# Substitutions in a minibinder against an actinomycete DUF6176 protein

A tryptophan stands out on the helical face of this target, a DUF6176 family protein from Actinomycetes. It shares the site with a phenylalanine, a few aliphatic side chains and a mix of acidic and basic residues. All structures and binding effects described here were computed, and none was measured.

Target sequence: MRAELTRFRVLPGHSAVVEEWMAFLRRHEAAVRETLPAEKMHVESVFTETVDGVQYLYWYSVQGEGGASVADSTHWLGRVHLDYWDRCIDPDYPPQDLTLCQHVTSQEVEAAARATQ

Starting binder sequence: SEEERLRRMEITRNLIRIVDQLFGIVEEAIERSGGEERERLQEIYAELEKILKRLFDILYILKKQQ

Backbone model:
Amino acid sequence: MRAELTRFRVLPGHSAVVEEWMAFLRRHEAAVRETLPAEKMHVESVFTETVDGVQYLYWYSVQGEGGASVADSTHWLGRVHLDYWDRCIDPDYPPQDLTLCQHVTSQEVEAAARATQ
Amino acid sequence: SEEERLRRMEITRNLIRIVDQLFGIVEEAIERSGGEERERLQEIYAELEKILKRLFDILYILKKQQ
């Protein structure tokens, strides 16, 4: 089981596109759940903040081994992510993988995650 | 042409917004429904999802063209 946190920078003036993207995901939560098994995704959360007028997105994931990449997904939500991504994520800011310092899950959650691998 | 490709992309995005609004309306109706009415609404929900899938595929194809 592997936890990752990646920071992306939003293009100036594109917060409305981010809002549209997140609202779409919330509306289609059932479809989002359909993507998780192939990715071996146990947890997926998206966070945002604005610092000094610059918006950032944080993509947090906890995945089992051998899961498919979100970018390589054949599910139709993969194309949704691609479209919104292209419209609002700053290509001149490389994705920033934050250093994992500590990750602990309950024994029950670890056991359940191992059973699905 | 590039101009025509961009115009088709914009039209497709507008269609996506319209269909997604309908999706939300149907979703709310499902919450208030039961029995046969709920089953019929769930079929419409599935059809709207198929339309969304196709519209995003069209966007992807248009993006790959130059």

The 66-residue minibinder used two helices. Helix 1 presented R13, R17, D20 and F23 to a surface made of target E20, F24, R27, H28, D83 and R87. Helix 2 ran from target W76 toward D86, with binder F56 against target F24, R79, V80 and D83. Each design was made from, and compared with, the best sequence up to that point, called the parent.

## Design 1: E43→R

E43→R was predicted to be harmless, with no clear gain either. Neither the glutamate nor the arginine at this helix 2 position kept a steady contact with the target, which probably explains why reversing the charge mattered so little. Binder Y60 lost its packing against target L82 at no evident cost. The starting sequence remained the parent.

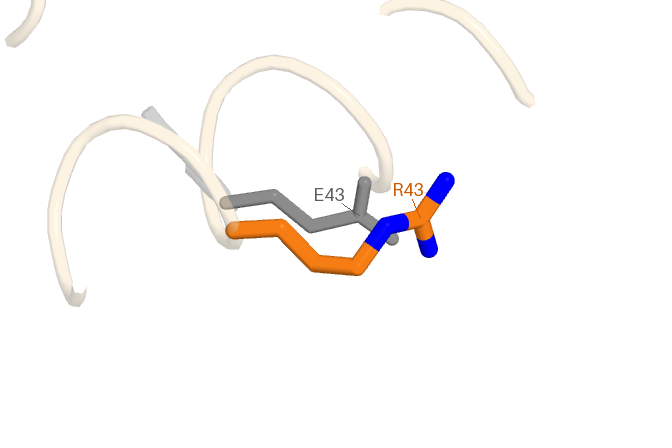
Close-up of E43→R, with the old side chain in gray and the new one in orange; target residues, blue in these close-ups, are too distant to appear here. Throughout, dashed lines are the polar contacts of just the one model drawn; some don't hold up in repeat predictions, and the text doesn't count them.

## Design 2: R13→N

R13→N was predicted to weaken binding severely. In the parent, this helix 1 arginine formed a salt bridge with target D83 and lay against target R87, despite their shared positive charge. With asparagine, the binder could not be placed reliably on the target. A short, neutral amide probably could replace neither the charge pairing nor the packing, and the substitution was dropped.

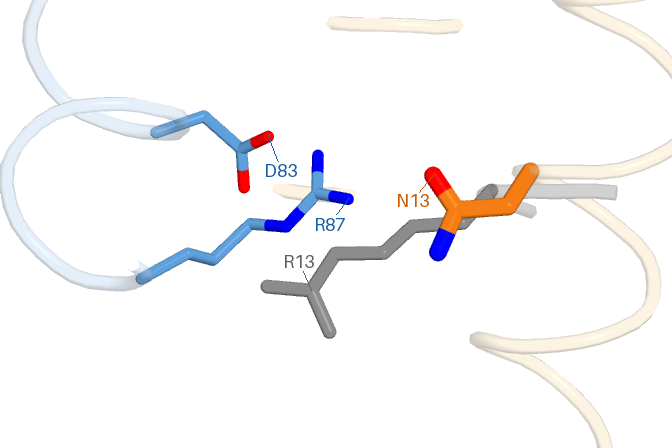
Binder R13→N beside target D83 and R87.

## Design 3: E27→N + K53→E

Together, E27→N + K53→E were predicted to be harmful and were not kept. Binder E27, on helix 1, had only grazed target R27, and asparagine made no lasting contact. On helix 2, glutamate at position 53 still rested against target W76, as lysine had, while binder Y60 lost contact with target L82.

Removing a negative charge near target R27 may have cost some attraction, and a carboxylate generally suits an aromatic face less well than a lysine does. Either substitution, or both, could have been responsible.

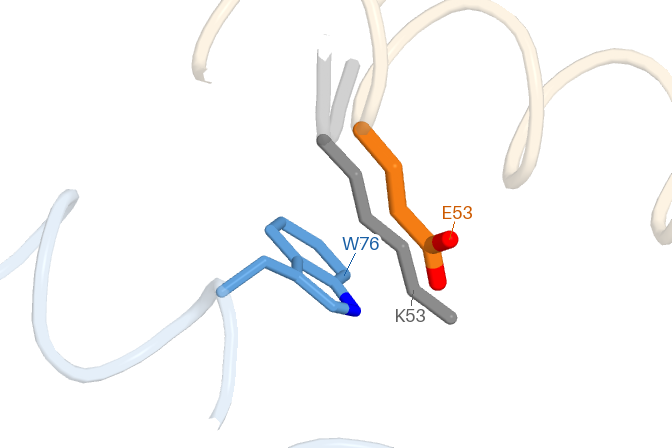
Binder K53→E next to target W76.

## Design 4: F56→W

Enlarging the ring with F56→W was predicted to weaken binding. This helix 2 phenylalanine had packed against target F24, R79, V80 and D83. Tryptophan kept F24, V80 and D83, gave up R79, and reached W76 and Y84. Elsewhere, binder E49 came away from target W76, and binder Y60 from target L82.

The bulkier ring may have changed how the helix sat, so touching new residues did not amount to a better fit. The parent kept its phenylalanine.

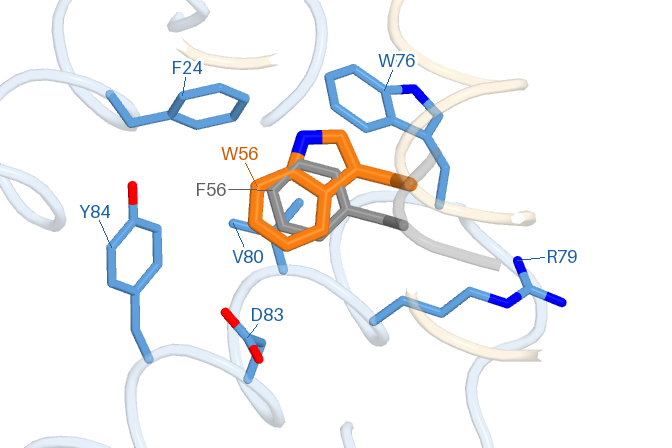
Binder F56→W among target F24, W76, R79, V80, D83 and Y84.

## Design 5: G24→S + K53→I

The combination G24→S + K53→I was predicted to be very harmful. Binder G24, on helix 1, had been in marginal contact with target R27, and binder K53 had lain against target W76. The variant gave no trustworthy complex in which to inspect the replacements. Serine might have crowded a close approach, or branched isoleucine might have fitted the tryptophan less well than flexible lysine, but the effects could not be separated. Neither was carried forward.

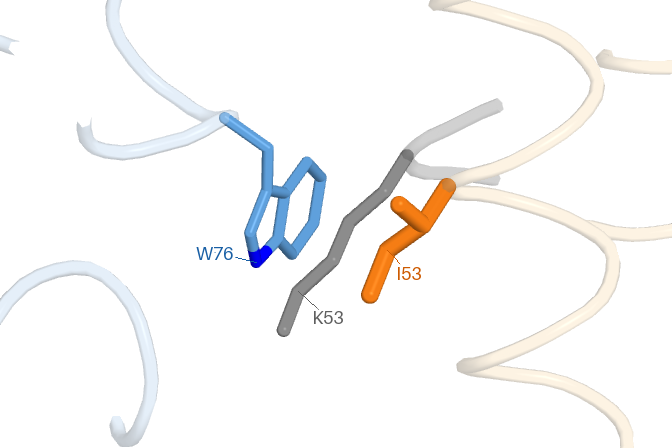
Binder K53→I alongside target W76.

## Design 6: F56→H

Predicted binding fell sharply with F56→H, which was discarded. The phenylalanine's packing around target F24 and V80 gave way to an uncertain binding arrangement. Histidine is smaller and more polar, and probably made a poor partner for those nonpolar side chains. Taken with the tryptophan result, this suggested that both ring size and hydrophobicity mattered here.

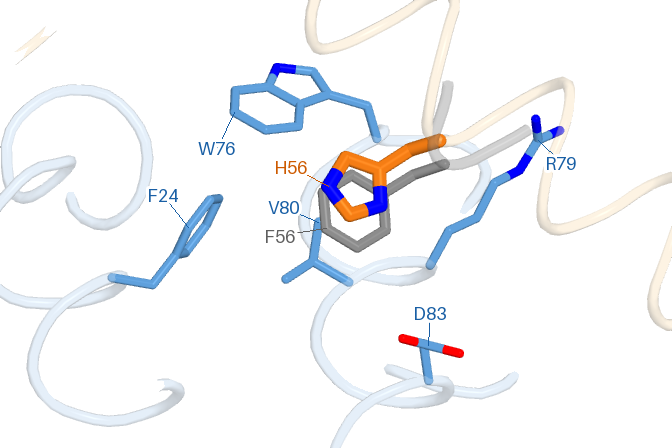
Binder F56→H with target F24, W76, R79, V80 and D83.

## Design 7: I44→R

I44→R left predicted binding essentially unchanged. Like its neighbor at position 43, this helix 2 residue had no persistent target contact before or after substitution, so the new charge presumably had little to disturb. Binder F56 traded target D83 for W76, and binder Y60 lost target L82, with no clear net effect. The parent stayed as it was.

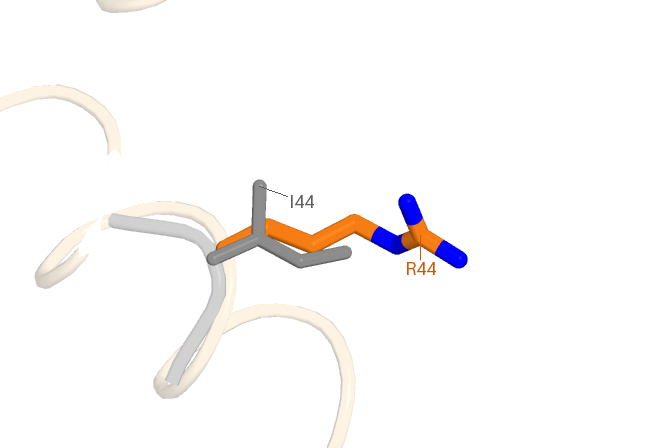
Binder I44→R, with no target residue near enough to be shown.

## Design 8: D20→S

D20→S was predicted to weaken binding greatly and was set aside. This helix 1 aspartate had packed against target F24 and R27, formed a salt bridge with R27 and made a hydrogen bond to H28. The serine variant had no well-defined placement on the target. Serine can form hydrogen bonds, but it probably lacked the reach and charge to engage the arginine and histidine together.

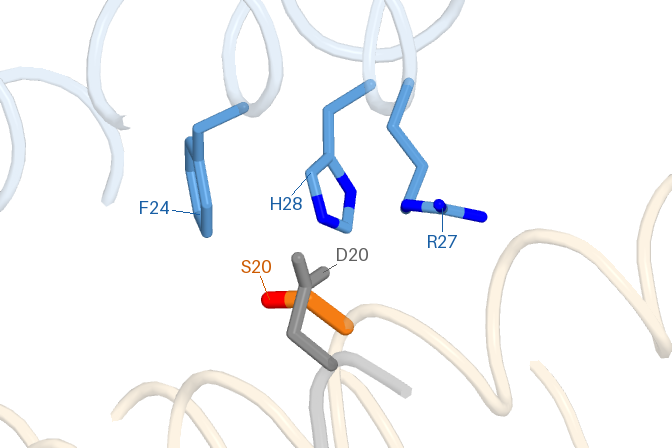
Binder D20→S facing target F24, R27 and H28.

## Design 9: R17→L

A large loss of binding was predicted for R17→L. On helix 1, binder R17 had formed a salt bridge with target E20 while sitting near the like charge of target R87. Leucine removed the charge behind both interactions, and no dependable complex emerged. The salt bridge was apparently worth more than any relief from repulsion, so the arginine stayed.

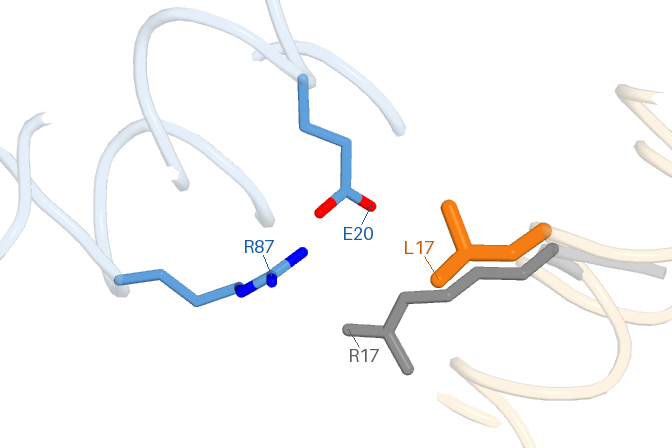
Binder R17→L near target E20 and R87.

## Design 10: D20→F

D20→F was predicted to be severely harmful and was not retained. In principle, a phenyl ring could pack against target F24 or R27, but it cannot reproduce the aspartate's salt bridge to R27 or hydrogen bond to H28. The binder's position became uncertain, probably because those polar interactions were gone, perhaps with crowding as well.

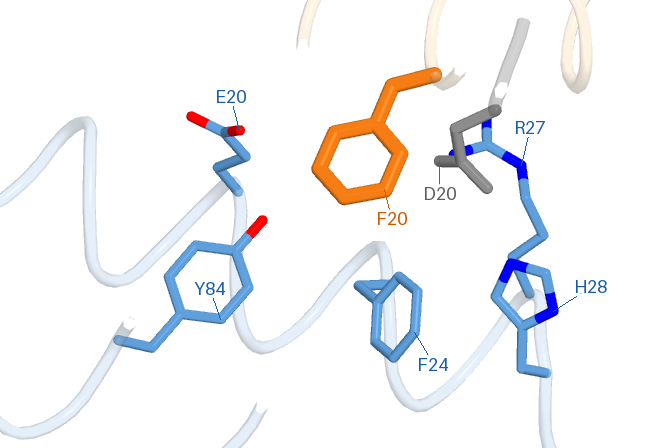
Binder D20→F amid target E20, F24, R27, H28 and Y84.

## Design 11: D20→N

With D20→N, binding was again predicted to weaken greatly, and the parent was unchanged. Asparagine nearly matches aspartate in size and can still form hydrogen bonds, yet it yielded no convincing bound arrangement. Serine, phenylalanine and asparagine all lack the negative charge, which pointed to the salt bridge with target R27 as the likely requirement.

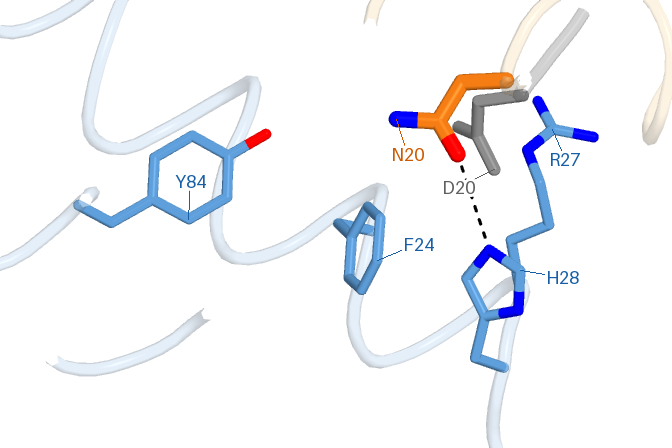
Binder D20→N with target F24, R27, H28 and Y84.

## Design 12: T12→V + K63→R

T12→V + K63→R was predicted to strengthen binding, and this design became the parent. Position 12, on helix 1, made no steady target contact with either side chain. Near the end of helix 2, K63 had packed against target D83 and formed salt bridges with D83 and D86. Arginine kept the D86 bridge and packed against target L82 instead. Binder F56 also lost its contact with target D83.

Arginine's broad guanidinium group may have suited the surface around L82 and D86, while valine may have helped the binder's own packing. Neither substitution was tried alone, so the gain belonged to the pair.

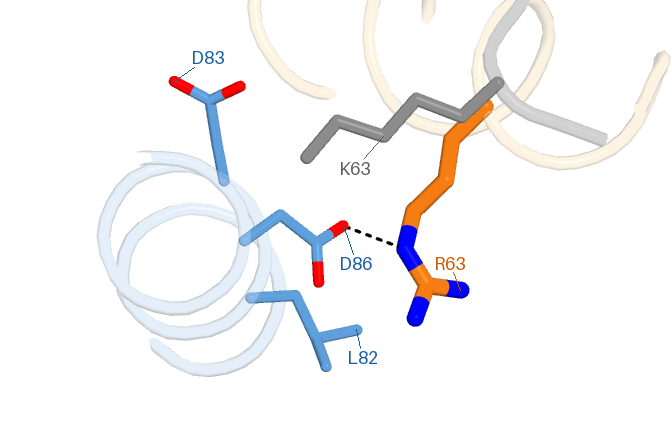
Binder K63→R beside target L82, D83 and D86.

## Design 13: K53→R + D57→N

Against the new parent, K53→R + D57→N was predicted to be harmful. Both positions lay on helix 2. Arginine at 53 preserved the packing against target W76, while asparagine at 57 replaced a salt bridge to target R79 with a hydrogen bond and packing. Losing that charge pair was a plausible cause, although a cost from the arginine could not be excluded. Both substitutions were dropped.

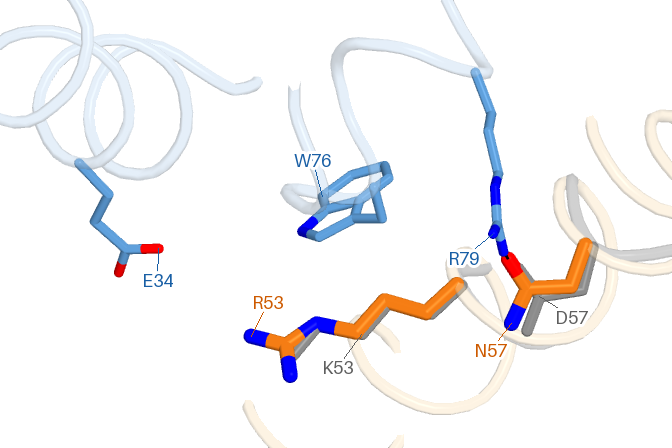
Binder K53→R + D57→N with target E34, W76 and R79.

## Design 14: R13→K

R13→K was predicted to weaken binding drastically and was not adopted. Lysine preserved the positive charge, but the complex could no longer be modelled with confidence. Charge alone therefore seemed insufficient. Arginine's flat guanidinium can hydrogen-bond to a carboxylate such as target D83 while stacking against another arginine such as target R87, a geometry that lysine cannot easily copy.

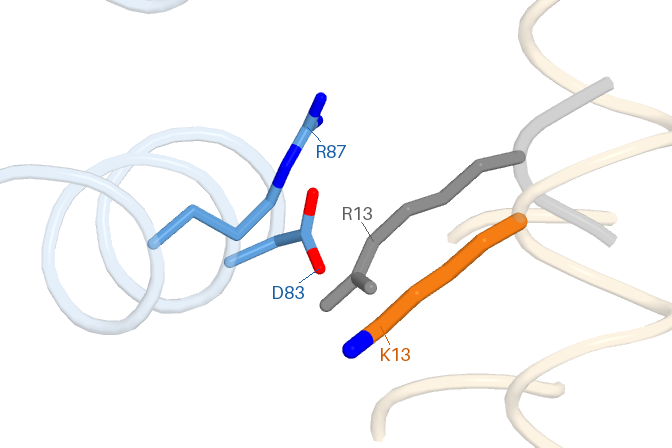
Binder R13→K next to target D83 and R87.

## Design 15: R13→V

The prediction for R13→V was also strongly harmful, leaving the parent in place. Short, nonpolar valine cannot form the salt bridge to target D83 and is less favorable in a helix, and the binder found no reliable seat on the target. The results for asparagine, lysine and valine together suggested a need for arginine's combination of length, charge and shape.

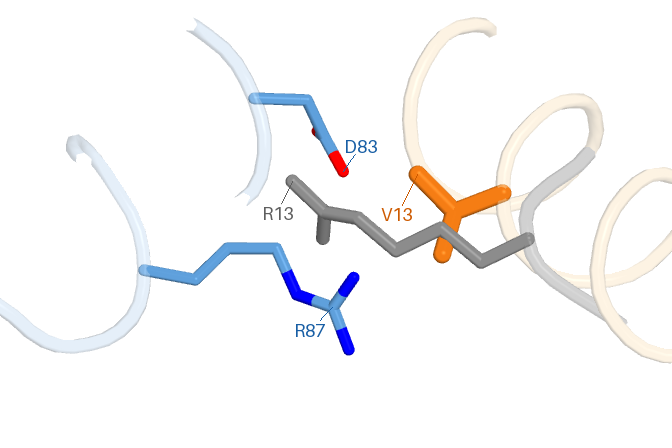
Binder R13→V opposite target D83 and R87.

## Design 16: E27→Q

E27→Q was predicted to be helpful and was kept. Where this helix 1 glutamate had only brushed target R27, glutamine formed a hydrogen bond to that residue's backbone. Glutamine has the same reach, but its amide can donate a hydrogen bond to a backbone carbonyl, which probably explained the gain.

This also made lost charge at position 27 a less likely explanation for design 3. The asparagine there may simply have been too short, though its effect remained entangled with K53→E.

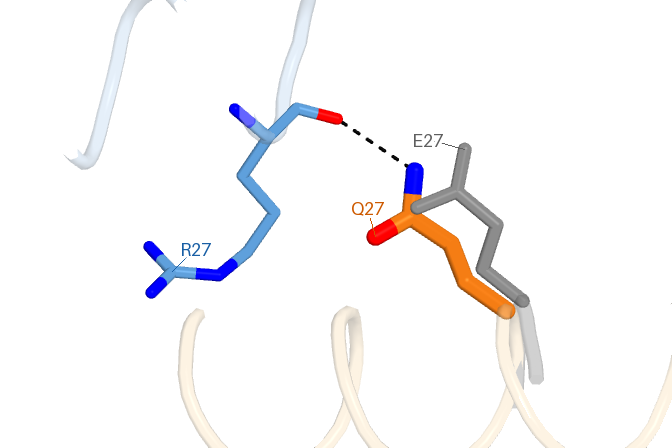
Binder E27→Q beside target R27.

## The resulting binder

Design 16 was the best overall. It carried T12→V + E27→Q + K63→R, had a confidently modelled interface, and was predicted to bind far better than the starting sequence.

Final binder sequence: SEEERLRRMEIVRNLIRIVDQLFGIVQEAIERSGGEERERLQEIYAELEKILKRLFDILYILRKQQ

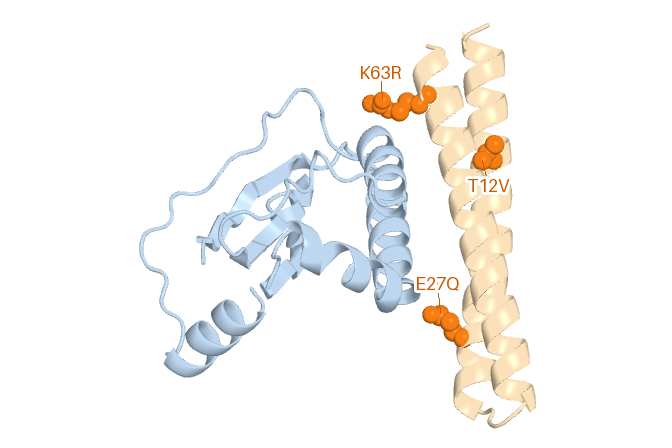
The whole final complex, with the target in pale blue, the binder in pale orange and the side chains from T12→V + E27→Q + K63→R as orange spheres.

## What this target wants from a binder

On helix 1, the predictions favored closely matched polar side chains: arginine at 13 against target D83 and R87, arginine at 17 against target E20, and aspartate at 20 against target R27 and H28. Glutamine at 27 added a hydrogen bond to the target backbone. Binder F23 packed against target R27 and H28, but was never varied.

On helix 2, they favored phenylalanine at 56, which finally sat among target F24, W76, R79 and V80. Lysine at 53 against target W76, aspartate at 57 against target R79, and arginine at 63 against target L82 and D86 were supported only by paired substitutions, as was valine at 12 on helix 1. Binder E49, L59 and Y60 supplied further packing that went untested, while arginine at the noncontacting positions 43 and 44 brought no benefit.

The predictions argued against neutralizing binder D20, exchanging R17 for a hydrophobic residue, or putting a larger or more polar ring at 56. Even R13→K and D20→N were heavily disfavored. They favored leaving these central contacts intact and refining the edges of the interface.